The binder covers a face of the ribosomal subunit interface protein from Silvanigrellales that is formed mainly by β-strands and their adjoining loops. Exposed isoleucines lie there among polar, aromatic and charged side chains.

Target sequence: MSIQVAAHGFDLTPALKDACEAETKDKLNSIALYHISTKWTLSIEREDQIAHLIWIDGIFNGNVTVKSSDMYNSIHQCAKKALEQMKKSHEKKQNHHHHKGSKLNFEVPVNEYES

Starting design, a helical minibinder of 75 residues: DEFSDAEIAELARIAHRSRRFQRFLDAMAEEVERLAEENGEENNEEPNRLLRRAILAFLRMLRRELRRRGLAHHQ

A model of the two together, with the target as the first chain:
Amino acid sequence: MSIQVAAHGFDLTPALKDACEAETKDKLNSIALYHISTKWTLSIEREDQIAHLIWIDGIFNGNVTVKSSDMYNSIHQCAKKALEQMKKSHEKKQNHHHHKGSKLNFEVPVNEYES
Amino acid sequence: DEFSDAEIAELARIAHRSRRFQRFLDAMAEEVERLAEENGEENNEEPNRLLRRAILAFLRMLRRELRRRGLAHHQ
Repeated sequence: MSIQVAAHGFDLTPALKDACEAETKDKLNSIALYHISTKWTLSIEREDQIAHLIWIDGIFNGNVTVKSSDMYNSIHQCAKKALEQMKKSHEKKQNHHHHKGSKLNFEVPVNEYES
Repeated sequence: DEFSDAEIAELARIAHRSRRFQRFLDAMAEEVERLAEENGEENNEEPNRLLRRAILAFLRMLRRELRRRGLAHHQ
């Protein structure tokens, strides 16, 4: 797991760095298919506290920007949105593998995707 | 399609620990942030396409390097 955190226009506090790392570990790492890498960039523009997150999990990737009045809220919402992006990427991988792997040998309808 | 699941797992493990990949991500972050700002929060297609292309290029280069090392080892 690789986590990078940068701040633009202010000094990155240990508390903000820790918040970014915790969100990555608690939300994203547990669902990662491969090895998660993240880059957080925090900035302040007038009244906006802005968090931007890039996530990379193998060949899958995304980016999220959240602006709010509270940097911890922006970080939290960034991680939530990234989690949803990763879940969608996971669904696409399963659908692609399912279509490709079933072509020649058997009927596909083995119930491997029941919960 | 371009990479097998086993290839992705191996390449990601190597890239994840690589300083070269970390520097690549730092450089890409600046450009991705700029594009995201230009396109607004609702339209993330362009920065995501850029990042995806760059990641795939990085993984292709890494795979080529590993295959070259395999050939050199045989010699």

All structures and changes in binding described here are predicted, not measured. Each step modifies the best design so far, called the current lead.

## Step 1: E33D

Glu33, in binder helix 2, lies against target Thr41 and hydrogen-bonds to it. The E33D variant is predicted to bind worse and is set aside. Asp33 keeps these contacts and adds a hydrogen bond to target His52, so the local contacts do not explain the decline. Farther away, binder His16 loses target His35.

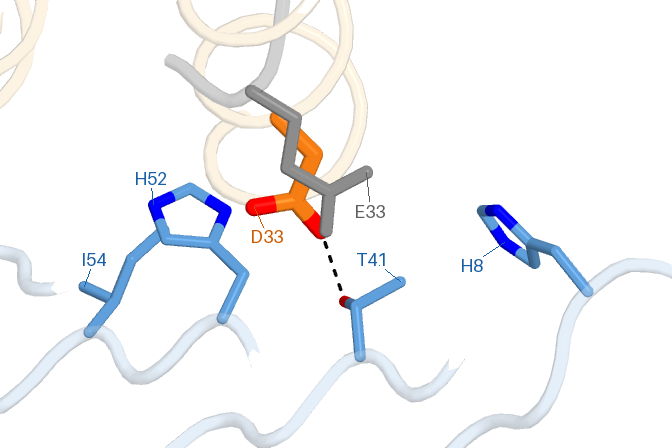
E33D beside target Thr41 and His52, with the old side chain gray, the new one orange and target residues blue. Each close-up shows one of several predicted models, with close polar atoms joined by dashes; a bond that most other predictions lack is treated as absent in the text.

## Step 2: I55F

Ile55, in binder helix 3, rests on target Ile56 and Asn61. The prediction marks I55F as probably a worse binder. Phe55 retains only Ile56, and binder Leu25 parts from target Lys39. The rigid ring may be too bulky for this site, and Ile55 stays.

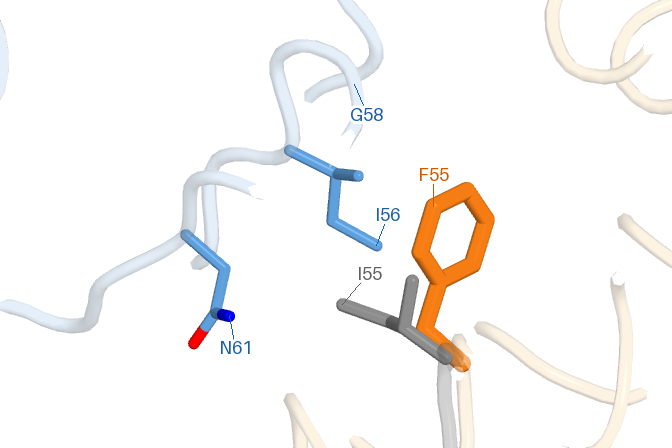
I55F beside target Ile56, Gly58 and Asn61.

## Step 3: I8F/A29K/L51F

Binder Ile8 (helix 1) contacts target Tyr34, Gly58 and Ile59; Ala29 (helix 2) meets target Lys39; and Leu51 (helix 3) meets target Ile54 and Asn61. Engineered into the current lead, these substitutions greatly loosen predicted binding and are dropped. No reliable bound arrangement emerges. Crowding by two rings and repulsion between the lysines are plausible causes, but cannot be separated.

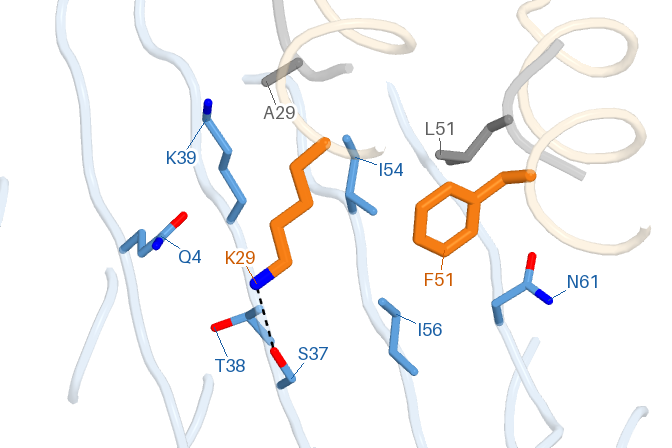
A29K and L51F with target Lys39, Ile54, Ile56 and Asn61.

## Step 4: F21S/A29L/E41H

In binder helix 2, Phe21 covers target Ser37 and Ile56, and Ala29 touches target Lys39. The binder's loop residue Glu41 has no stable partner. This variant is predicted to bind worse and is not kept.

The binder shifts, with Leu29 reaching target Lys39 and Ile54, and His41 reaching target His52 and Thr65. Ser21 makes no lasting contact, and the salt bridge from binder Asp26 to Lys39 breaks. These losses may outweigh several new hydrogen bonds.

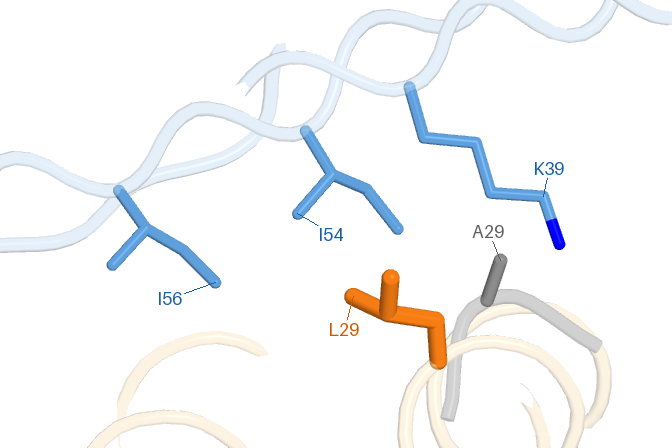
A29L beside target Lys39, Ile54 and Ile56.

## Step 5: A9H

Ala9, in binder helix 1, only grazes target Tyr34. By computation, A9H is probably a better binder, and it becomes the current lead. His9 lies against the tyrosine, suggesting that its ring spans a gap that a methyl group cannot fill.

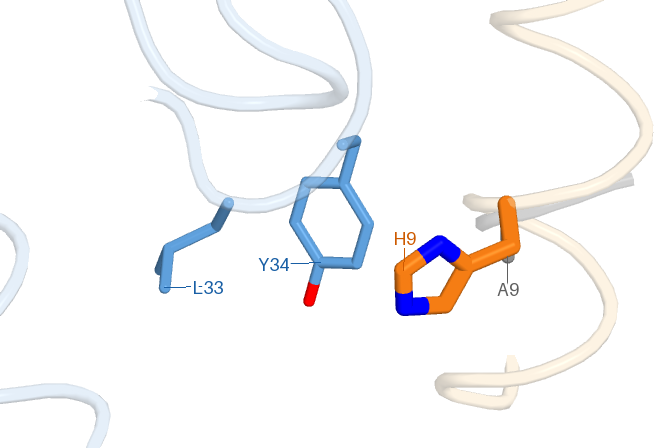
A9H beside target Leu33 and Tyr34.

## Step 6: I8K

Binder Ile8 sits among target loop residues Tyr34, Gly58 and Ile59. Introduced into the current lead, I8K weakens predicted binding and is discarded. Lys8 loses Gly58 and brings a positive charge near target Lys93, a likely source of repulsion. Binder Ala12 gains contact with Tyr34, but binder Asp5 loses its hydrogen bond to it.

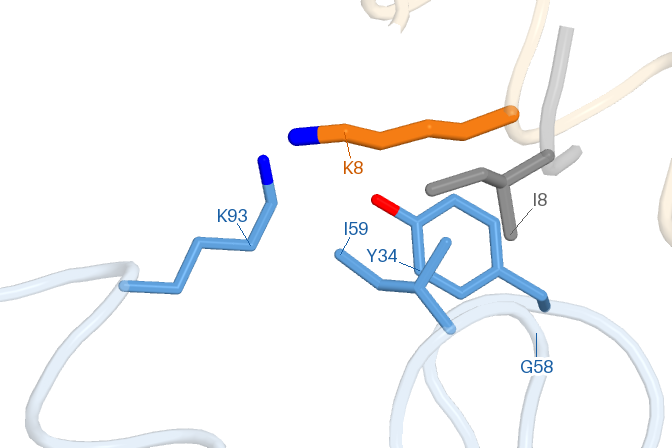
I8K with target Tyr34, Gly58, Ile59 and Lys93.

## Step 7: F3Y/A12T/N48Y

In the binder, loop residue Phe3 has no regular partner, and Ala12 (helix 1) touches target His35. Asn48 (helix 3) hydrogen-bonds to the backbone and side chain of target Asn63 and has a backbone hydrogen bond with target Asn61. The variant is expected to bind worse, so the current lead stands.

Tyr3 remains unengaged, and Thr12 adds target Gly58. Tyr48 keeps Asn61 but loses both bonds to Asn63, which is a likely cost, although it is not tested alone.

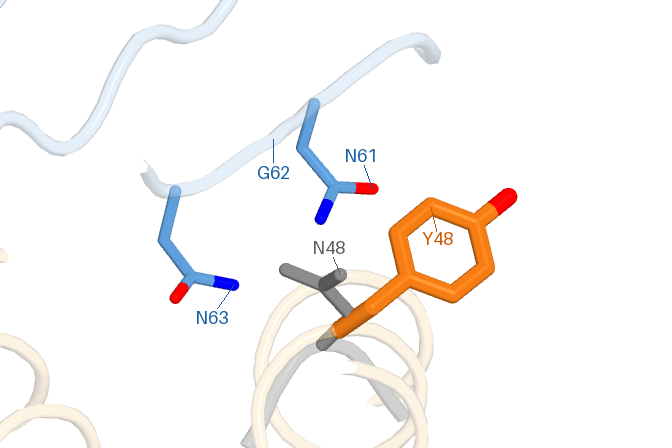
N48Y beside target Asn61, Gly62 and Asn63.

## Step 8: V32T

Val32, in binder helix 2, contacts target Ile54 and Asn63. V32T is modelled as probably a worse binder and is left behind. Thr32 keeps only Ile54, and binder Leu25 loses target Lys39. Threonine is close to valine in size, so the penalty may come from placing a hydroxyl against a nonpolar neighbor.

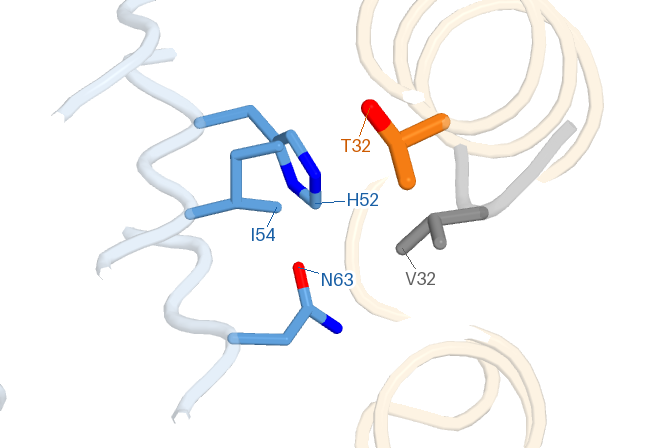
V32T beside target His52, Ile54 and Asn63.

## Step 9: D5N/N48Y/I55V

Binder Asp5, in helix 1, hydrogen-bonds to target Tyr34. Binder Asn48 bonds to target Asn61 and Asn63, and binder Ile55 contacts target Ile56 and Asn61. Built into the current lead, the substitutions sharply loosen predicted binding and are rejected. The binder cannot be placed with confidence, leaving its contacts unknown. N48Y again accompanies a decline, but either companion could contribute.

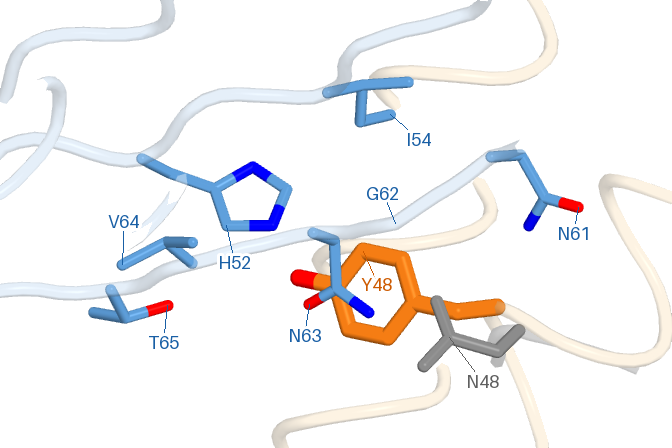
N48Y near target Asn61, Gly62 and Asn63, with the variant laid onto the earlier design's pose.

## Step 10: L59F

Leu59, in binder helix 3, only brushes target Gly58 and Ile59. The L59F variant is predicted to bind about the same and is not adopted. Phe59 contacts both residues more fully, so added contact alone evidently does not ensure a gain.

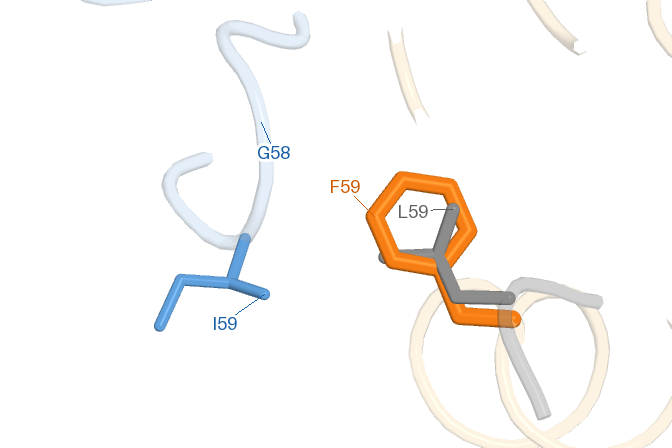
L59F beside target Gly58 and Ile59.

## Step 11: D5E/I8V/I55T

Binder Asp5 bonds to target Tyr34, binder Ile8 touches target Tyr34, Gly58 and Ile59, and binder Ile55 meets target Ile56 and Asn61. The computed result is probably a neutral change, and the current lead is retained.

Glu5 keeps the hydrogen bond and forms a salt bridge with target Lys93, while Val8 preserves all three contacts. Thr55 makes only marginal contact. The two conservative substitutions may be tolerated, or may offset a loss at position 55.

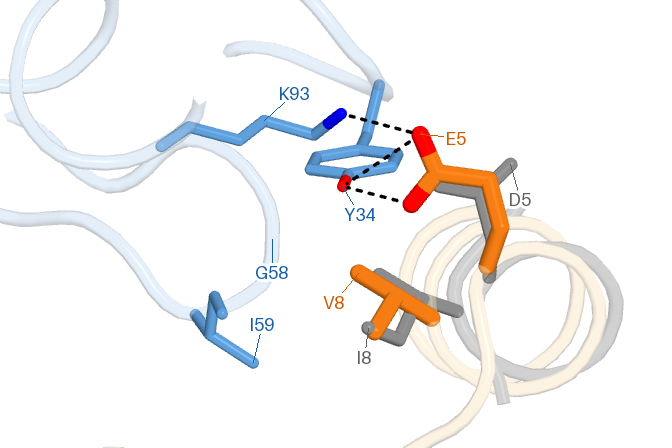
I8V and D5E with target Tyr34, Gly58, Ile59 and Lys93.

## Step 12: D5I/D26Y/L51Q

Binder Asp5 bonds to target Tyr34, Asp26 (helix 2) forms a salt bridge with target Lys39, and Leu51 lies on target Asn61. Placed in the current lead, this set greatly weakens predicted binding and is dropped. No dependable complex is obtained. Removing two acidic anchors while making a hydrophobic position polar may be too disruptive, though the individual effects are unknown.

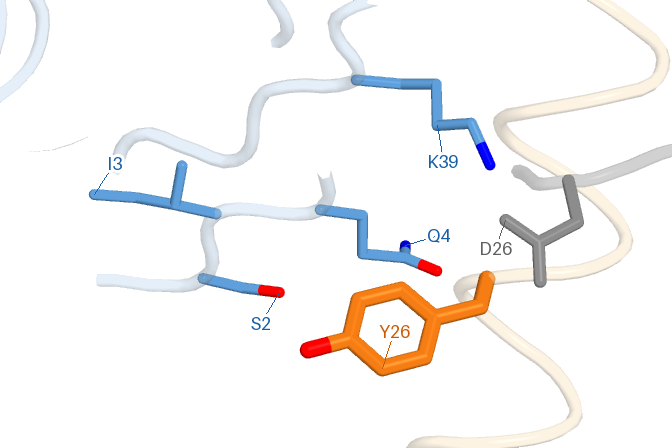
D26Y near target Gln4 and Lys39, with the variant laid onto the earlier design's pose.

## Step 13: H16Q/A29G/R52H

Binder His16 (helix 1) rests on target Met1 and His35, Ala29 touches target Lys39, and Arg52 (helix 3) skims target Ile59 and Asn61. The variant is predicted to bind better, and all three substitutions enter the current lead.

Gln16 hydrogen-bonds to target Ser37 and to the backbone of target Met1, His35 and Ile36. Binder His52 bonds to target Asn61 and the Ile59 backbone. Gly29 makes little contact, but binder Gln22 and Leu25 now reach target Gln4, perhaps because helix 2 can settle closer. An amide can both donate and accept hydrogen bonds, which plausibly suits exposed backbone, but no single substitution can be credited.

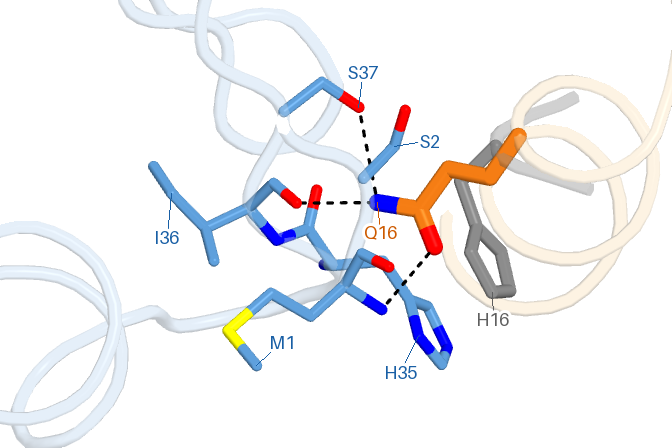
H16Q with target Met1, Ser2, His35, Ile36 and Ser37.

## Step 14: E42D

Glu42, in a binder loop, has no persistent contact with the target. The prediction for E42D is probably a neutral change, and it is not carried forward. Asp42 is equally unengaged and has the same charge, which likely explains the result.

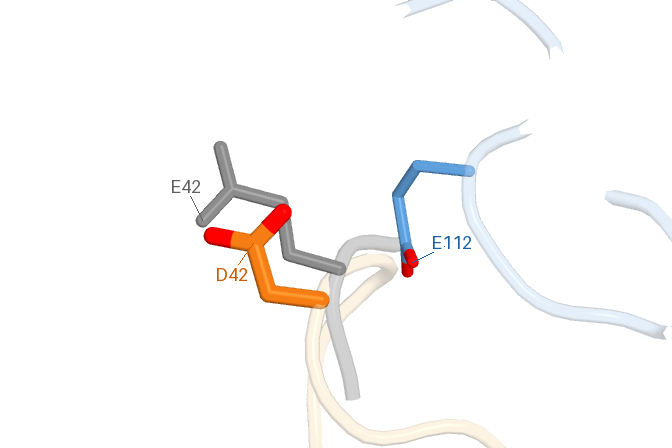
E42D with target Glu112.

## Step 15: E33L

In the current lead, binder Glu33 lies against target Thr41 and His52 without hydrogen-bonding to them. Engineered into this design, E33L tightens predicted binding and is kept. Leu33 touches the same pair, while binder Leu25 gains target Ser37 and Thr38, and binder Gln22 adds a hydrogen bond to target Gln4. Together with the earlier aspartate result, this suggests that the site prefers nonpolar bulk to a carboxylate, which is costly to strip of water.

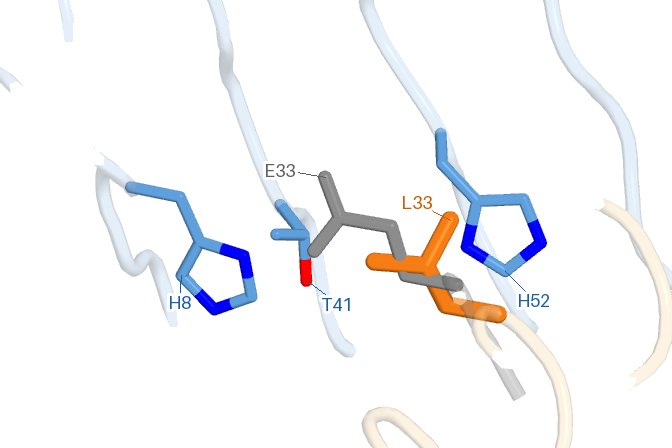
E33L beside target His8, Thr41 and His52.

## Step 16: D5F/H9Q/F24Y

Binder Asp5 now engages target Tyr34 and Lys93, and binder His9 lies on Tyr34 while bonding to the backbone of target Leu33. Phe24, in binder helix 2, scarcely reaches target Ile56. The variant is predicted to bind worse and is not retained.

Phe5 still touches Tyr34 but lacks the hydrogen bond and salt bridge. Gln9 makes only glancing contacts, and Tyr24 makes no stable one. A poorer fit around Tyr34 is the likely cause, although the substitutions are not separated.

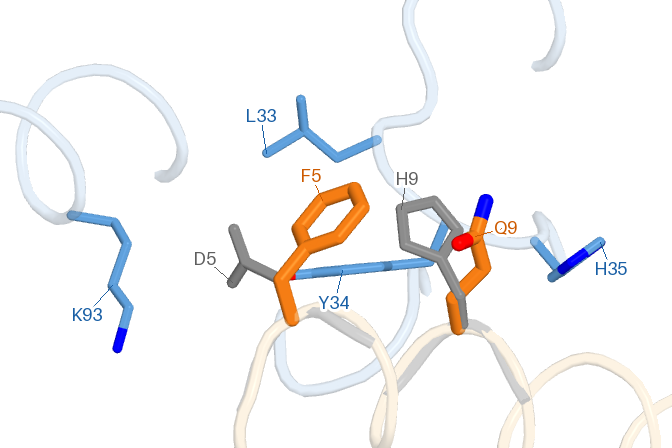
D5F and H9Q with target Leu33, Tyr34, His35 and Lys93.

## The resulting design and the target's preferences

The best design overall carries A9H/H16Q/A29G/E33L/R52H. It is predicted to bind far better than the starting design, and its interface is modelled with confidence.

Final sequence: DEFSDAEIHELARIAQRSRRFQRFLDAMGEEVLRLAEENGEENNEEPNRLLHRAILAFLRMLRRELRRRGLAHHQ

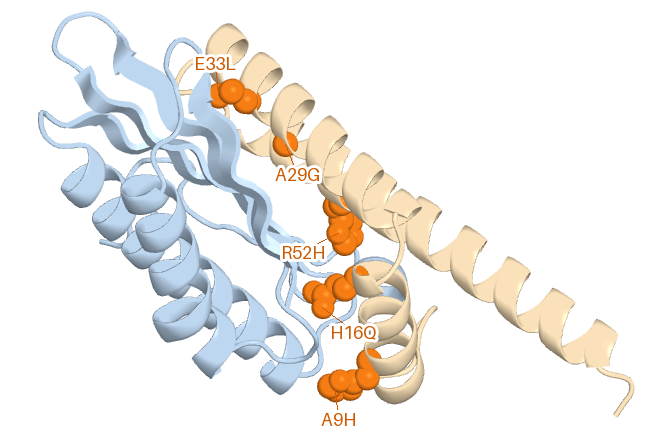
The final complex, with the target pale blue, the binder pale orange and side chains that differ from the start as orange spheres.

In binder helix 1, the predictions favor an acidic residue at position 5 for target Tyr34 and Lys93, a branched aliphatic residue at 8, and histidine at 9 against Tyr34. Glutamine at 16, which bonds to exposed target backbone, is favored as part of a set with glycine at 29 and histidine at 52.

In helices 2 and 3, they favor nonpolar side chains over the target's strands: binder Phe21, Leu25, Val32, Leu33, Leu51 and Ile55. Polar contacts accompany this patch, with binder Asp26 and Glu30 pairing with target Lys39, and binder Asn44 and Asn48 bonding to target Asn63.

The predictions disfavor lysine at binder position 8, threonine at 32, an acid at 33 and phenylalanine at 55. On the weaker evidence of combined substitutions, they also argue against removing the acids at 5 and 26 or the ring at 21, placing a large residue at 29, and replacing Asn48 or Leu51.